The starting design is an antibody Fv set against a nuclear transport factor 2 family protein from Methanocorpusculum. Nothing here is measured: structures and binding effects alike are computational predictions.

Target sequence: MPLSTQTKDQILTLLKKVETCARQGSFAGSEKIIAPDAVLFAPGIEQRGREQFSLKPLVFERSEVKGEGVIAWVSGECTSDGKPGRFSAVLRGTGHAWELVLLHIA

Starting design: VH: EVQLVQSGAEVKKPGSSVKVSCKASGYTFPSYPISWVRQAPGQGLEWMGEINIFLDFAYYAQKFQGRVTITADESTSTAYMELSSLRSEDTAVYYCARVDIKLGYIDYWGQGTLVTVSS VL: NFMLTQPHSVSESPGKTVTISCTRSSGSIGSVSYQWYQQRPGSAPTTVIYRDNERPSGVPDRFSGSIDSSSNSASLTISGLKTEDEADYYCQSVDSSKTVKVFGGGTKLTVL

Predicted structure:
């Protein structure tokens, strides 16, 4: 079954928190929204594990959220370090919250 | 020591609103969501909604959507639940409760706040 | 949405074993976790079982939980019943697609 509107809004709010972390240059305290074994891909960058995450300023410009059960995936357009790009993300639901497990910026 | 201390009992008229507070102490307030659960006299527990304070995002049971607003103030470590358009069937004890996201359960409960709605 | 159905009351003698059922009306019981709460008269609830069969610190091992996929139900089992176990017991689960919590109707346990 598709995700509820309330769940999609929760996921979009989580992505806005990722934007804040990227803008501040720090992912300290992000264990509530990023899985410990999460993976980041970006041009020239492969980072594995939440503690290694480092992102340039990022804005998710347009996001399409889909999901089934406890897995969600998001695709869309972004601005990374002032340059237009595309992104995809995978999130996992714990029954009480969602966490980012994969972010790919192209 | 984790504590959730709620505001005192209230008597309200139908059609009015009530706002119950829940002051948290003994832990890092934004790290744990706060659920609100009510219990009418002689009845069971009914989940109303929850706020993920870290995200500043509240979500609700369908039954209460449009009538309940759950918020938090990080500077005072206090969560709030406001229920509007009160009816006599809203007479209940209202509990705030801390959720352990990692373990998936409520681990601490407030003492409860009796709200009586009478004409 | 779904409902969690519990018996209204159960009773048993001290030293014996009681099992309280919690039947899910729709969706697979195996896809989510179940919690059990104990509430004594005049008190807030406390947790006795989480994640189907785990016990918080301080809860005696005579409290146990289980899942039965064939009947789509969770169960709380209390062995070696003591008079102090007399309370209301609530099961609780989630709607995985909405992250919404749902409580069962509650079971009054009488220890005679």

Binder residues are marked HC (heavy chain) or LC (light chain) and numbered sequentially along each chain. CDR-H2 lies against the target's helices, with HC F54, L55 and F57 covering a surface that includes target T13, K17 and I33. HC Y59 and CDR-H3 reach the target loop bearing H96, while the backbone of LC S97 hydrogen-bonds to target T7.

## Mutant 1: HC I101K and G104F

Introduced into the binder, HC I101K and G104F give a predicted affinity that is severely compromised. In the original CDR-H3, the isoleucine rests on target A97 and the glycine backbone bonds to target H96. Added charge or bulk may disrupt this fit, but the mutant cannot be placed reliably, and neither swap can be singled out.

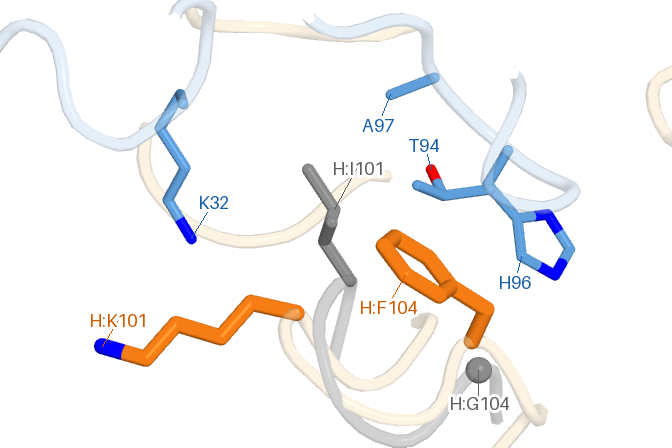
HC I101K and G104F near target T94, H96 and A97, with old side chains gray, new ones orange and target residues blue. Throughout, dashed lines are the polar contacts of just the one model drawn; a bond that most other predictions lack is treated as absent in the text.

## Mutant 2: HC Y59L

Built from the starting design, HC Y59L is predicted to be the stronger binder. The CDR-H2 tyrosine touches target Q6 and hydrogen-bonds to the backbone of target H96. Leucine gives up that bond but lies against both Q6 and Q10, a helical turn apart, suggesting that fit along the helix matters more here. The swap is carried forward.

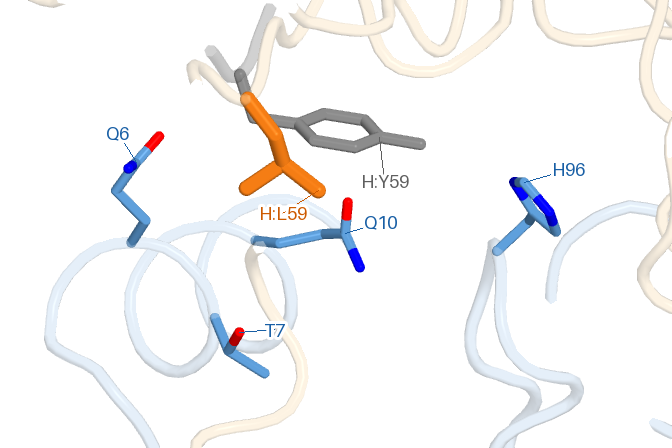
HC Y59L with target Q6, T7, Q10 and H96.

## Mutant 3: HC L55D

The thing to know about HC L55D is that it greatly weakens the modelled interaction. The CDR-H2 leucine sits against target K17 and I33, whereas the mutant has no dependable pose. Aspartate probably loses the nonpolar contact and is costly to strip of water, even beside a lysine. Leucine stays.

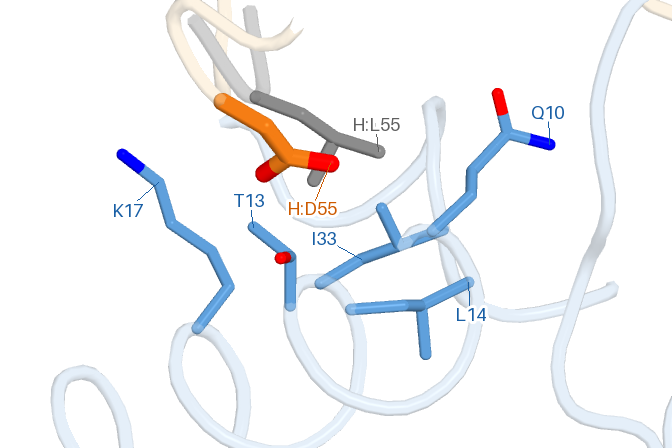
HC L55D, overlaid on the earlier pose, with target L14, K17 and I33.

## Mutant 4: LC T99S

With LC T99S, the binder is expected to bind the target far more readily. Threonine makes no lasting contact from this CDR-L3 position. Serine hydrogen-bonds to target Q6 and T7 through its backbone, and to T7 and Q10 through its side chain. Nearby, LC S96 gains contact with target V70, and LC S97 with target L3 and S4. Removing a methyl group plausibly lets the whole loop settle against the target. This mutant becomes the best design so far.

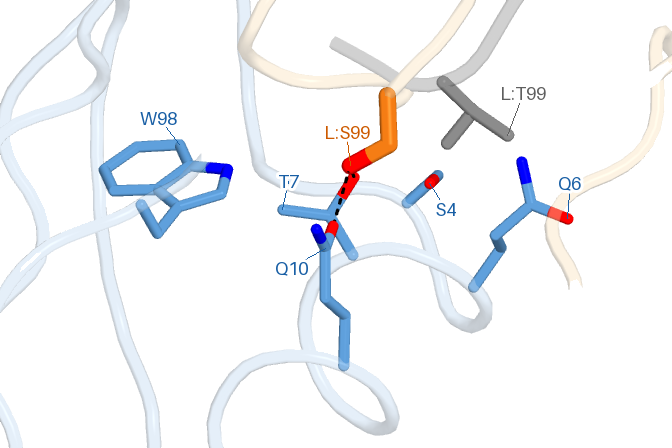
LC T99S with target S4, Q6, T7 and Q10.

## Mutant 5: LC K98H

As a variant of the best design so far, LC K98H is a weaker predicted binder. Lysine touches target S4, and its backbone bonds to target Q6. Histidine instead meets target V70, G93, G95 and W98, bonding to the G95 backbone. The new partners apparently do not repay the lost hold near the target's N-terminus, and the swap is dropped.

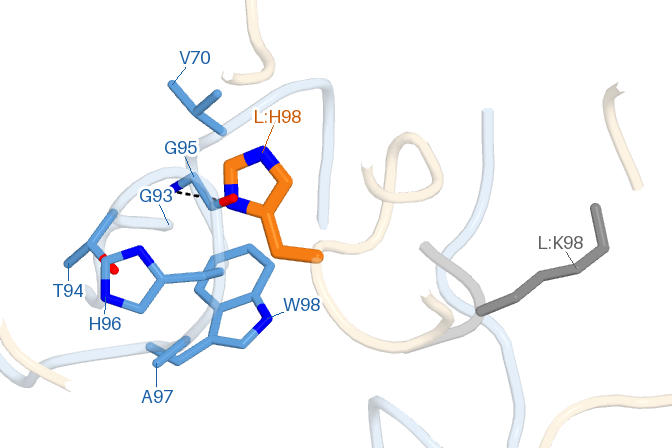
LC K98H, with the old binder overlaid on the new pose, near target V70, G93, G95 and W98.

## Mutant 6: HC G104A and LC Q35S

Modelled here are HC G104A and LC Q35S, which appear to leave binding essentially unaffected. The glycine now only grazes target H96, while alanine makes a backbone hydrogen bond to it. LC position 35, in CDR-L1, has no persistent contact either way. A methyl group seems to fit at HC 104, but neither swap is kept.

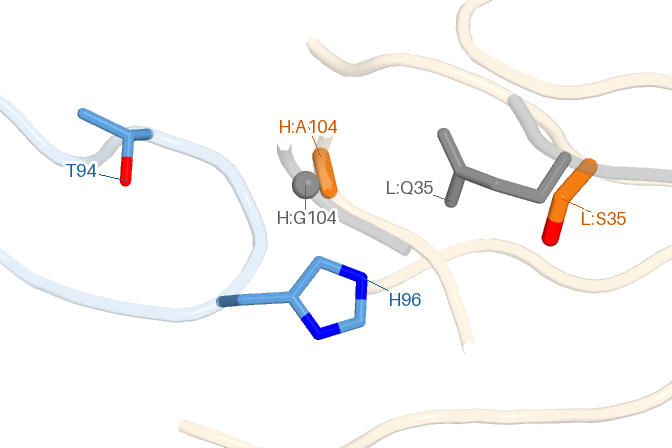
HC G104A and LC Q35S with target T94 and H96.

## Mutant 7: HC P33N and LC K101T

Together, HC P33N and LC K101T improve the computed affinity. In CDR-H1, a proline without stable contact gives way to an asparagine that hydrogen-bonds to the backbone of target H96. In CDR-L3, threonine largely relinquishes lysine's contact with H96, and LC K98 gains a backbone bond to target S4. The asparagine bond is a plausible cause, though neither swap is tested alone. Both are carried forward.

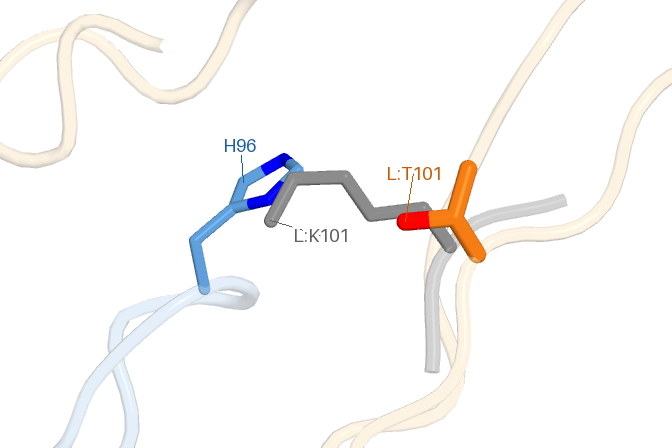
LC K101T beside target H96.

## Mutant 8: LC S97M

Built from the best design so far, LC S97M is predicted to be neither stronger nor weaker. Methionine preserves serine's contact with target L3 and its backbone bonds to target S4 and T7, and also reaches target P2, G67, E68 and G69. HC S31 gains a backbone bond to target K32. These additions bring no evident benefit, suggesting that LC 97 works mainly through its backbone. Serine stays.

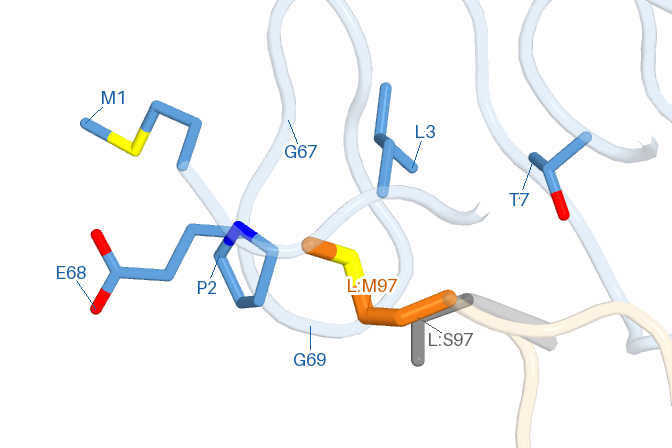
LC S97M with target P2, L3, T7 and G67 to G69.

## Mutant 9: HC F54D and G104L

The combination of HC F54D and G104L greatly weakens the predicted interaction. The phenylalanine ring lies among target K17, G29, K32 and I33, whereas aspartate retains only K32. Leucine meets target T94, and HC I101 loses target A97. LC K98 also loses its bond to target S4, although HC P30 gains one to K32. Lost ring contacts or a crowded CDR-H3 could be responsible; neither swap is kept.

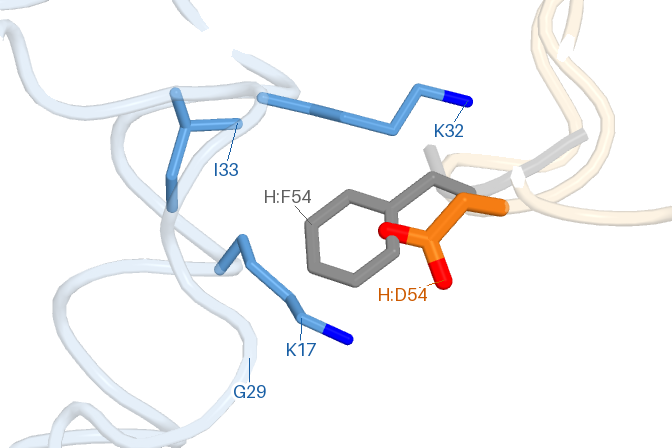
HC F54D with target K17, G29, K32 and I33.

## Mutant 10: HC F54S

Carrying HC F54S, the binder is expected to bind far less readily. No trustworthy pose emerges, but a small, neutral serine probably offers nothing to replace the ring's contacts between target K17 and I33. The swap is set aside.

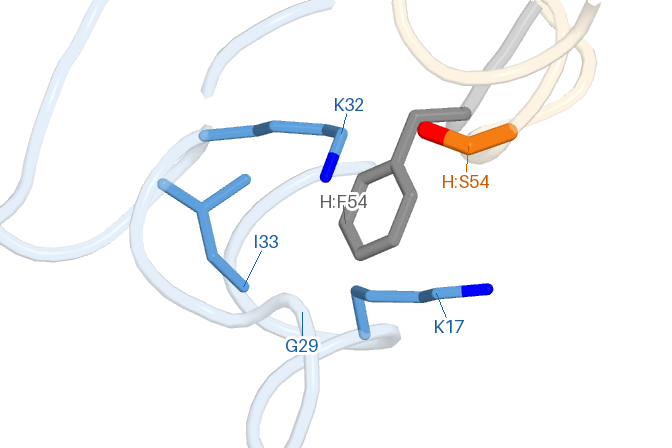
HC F54S, overlaid on the earlier pose, with target K17, G29, K32 and I33.

## Mutant 11: HC F54Y

Compared with the best design so far, HC F54Y is a far weaker predicted binder. Tyrosine adds only a hydroxyl to the ring that meets target G29 and I33. The site may lack room or a bonding partner for it, though without a reliable pose this is conjecture. Phenylalanine stays.

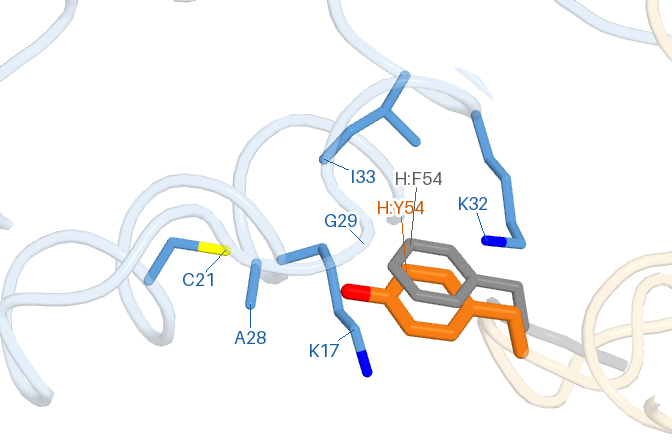
HC F54Y, overlaid on the earlier pose, with target K17, C21, A28, G29 and I33.

## Mutant 12: HC F54D and LC S96T

Modelled together, HC F54D and LC S96T appear to leave binding about the same. This time aspartate keeps the backbone bond to target K17, adds a salt bridge to it and touches target K32. Threonine trades serine's contact with target V70 for G69, T94 and G95, while LC S99 loses its bond to target Q10. Charge pairing may compensate for the missing ring, which casts suspicion on HC G104L in mutant 9. The pair is not adopted.

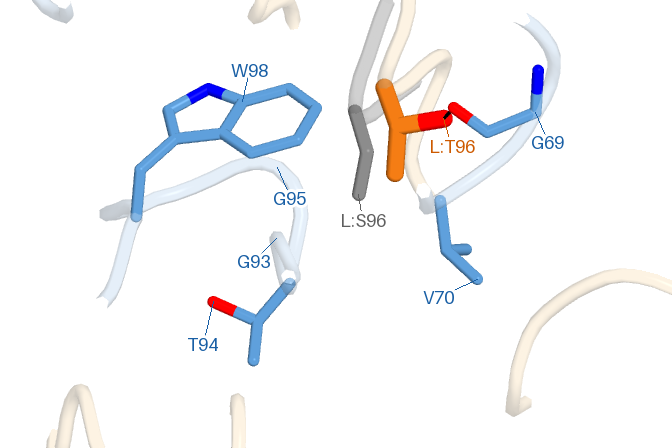
LC S96T with target G69, V70, T94 and G95.

## Mutant 13: LC V94T

Introduced into the binder, LC V94T conserves the predicted affinity. The CDR-L3 valine touches target G95, and threonine touches both G95 and H96. Their similar branched shapes probably make them interchangeable here. Valine is retained.

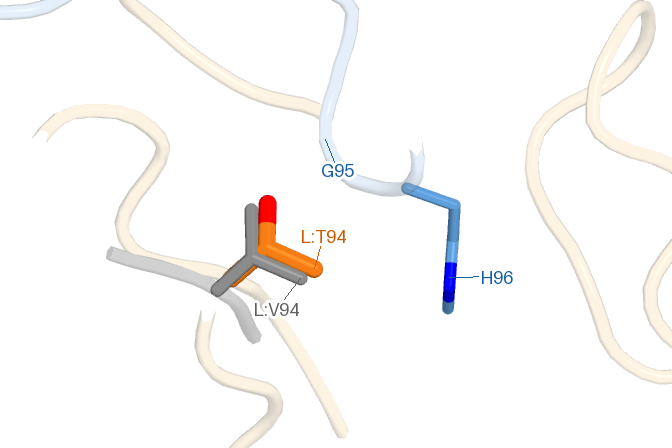
LC V94T with target G95 and H96.

## Mutant 14: LC K98Q

The LC K98Q mutant is computed to be neither stronger nor weaker than the best design so far. Glutamine keeps lysine's backbone bonds to target S4 and Q6 and adds a bond to the target P2 backbone. LC S97 gains target G69, while HC L55 loses target I33. Taken with the histidine result, this suggests that backbone placement matters more than charge. Lysine stays.

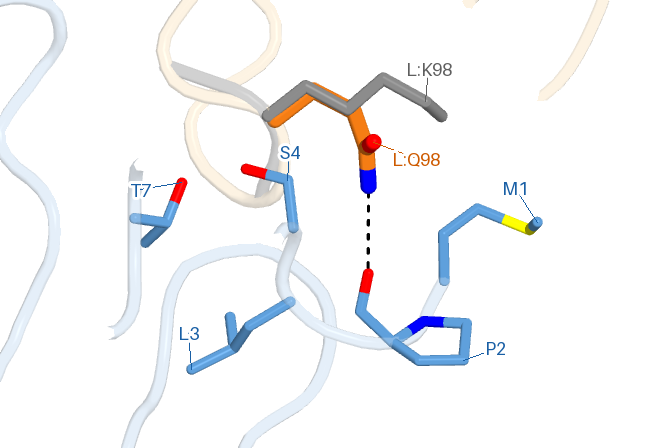
LC K98Q with target P2, L3 and S4.

## Mutant 15: LC S96T

On its own, LC S96T leaves the predicted strength of the interaction unchanged. Threonine leaves target V70, touches G95 and bonds to the G69 backbone, while LC S99 again loses its bond to target Q10. Gains and losses seem to cancel, so this swap is unlikely to hide a large aspartate penalty in mutant 12. It is not kept.

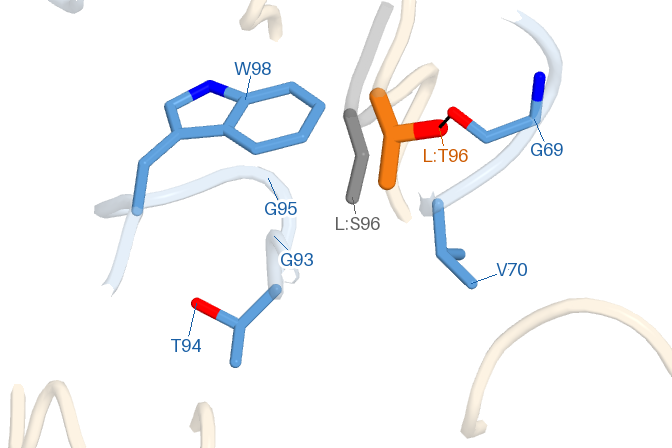
LC S96T near target G69, V70, G95 and W98.

## Mutant 16: HC A58L

With HC A58L, the binder is expected to bind less readily. Both alanine and leucine only brush target Q6, but HC F54 loses its backbone bond to target K17, and HC L59 loses target Q10. The larger side chain may shift CDR-H2 at its neighbours' expense. Alanine stays.

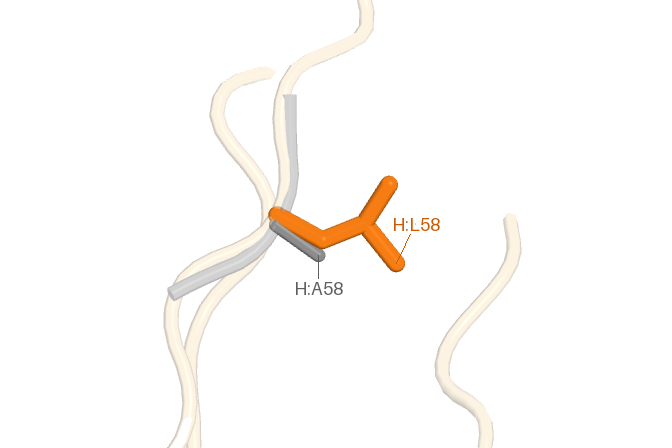
HC A58L, with no target residue close enough to be drawn.

## What the target favors

The best design overall is mutant 7, which carries HC P33N and Y59L with LC T99S and K101T. Its interface is confidently modelled, and it is predicted to bind far better than the start.

Final design: VH: EVQLVQSGAEVKKPGSSVKVSCKASGYTFPSYNISWVRQAPGQGLEWMGEINIFLDFALYAQKFQGRVTITADESTSTAYMELSSLRSEDTAVYYCARVDIKLGYIDYWGQGTLVTVSS VL: NFMLTQPHSVSESPGKTVTISCTRSSGSIGSVSYQWYQQRPGSAPTTVIYRDNERPSGVPDRFSGSIDSSSNSASLTISGLKTEDEADYYCQSVDSSKSVTVFGGGTKLTVL

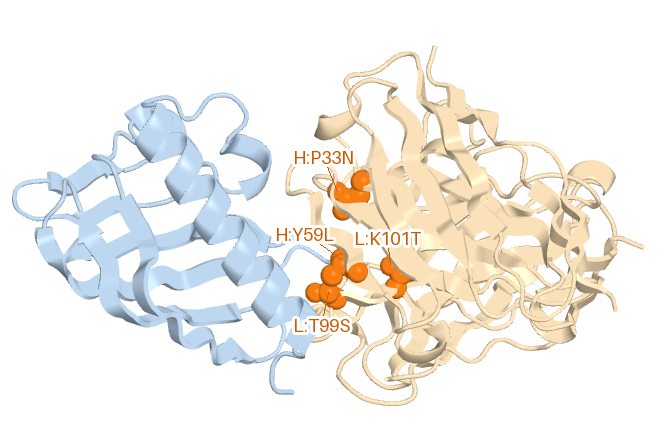
The final complex, with the target pale blue, the binder pale orange and side chains that differ from the start as orange spheres.

Along the target's helices, the predictions favor a largely nonpolar CDR-H2: phenylalanine at HC 54 and leucine at HC 55 and 59, alongside the unvaried HC F57. Aspartate at HC 54 appears tolerable when it pairs with target K17, though it is never tested alone.

Near the target's N-terminus, they favor serine at LC 99 and a CDR-L3 backbone free to bond with target S4, Q6 and T7. Side chains at LC 94, 96 and 97 allow some latitude, and LC 98 accepts lysine or glutamine. Around target H96, asparagine at HC 33 and threonine at LC 101 are favored as a pair.

The predictions argue against serine or tyrosine at HC 54, aspartate at HC 55, leucine at HC 58 and histidine at LC 98. On the less direct evidence of paired swaps, they also favor keeping HC 101 nonpolar and HC 104 small.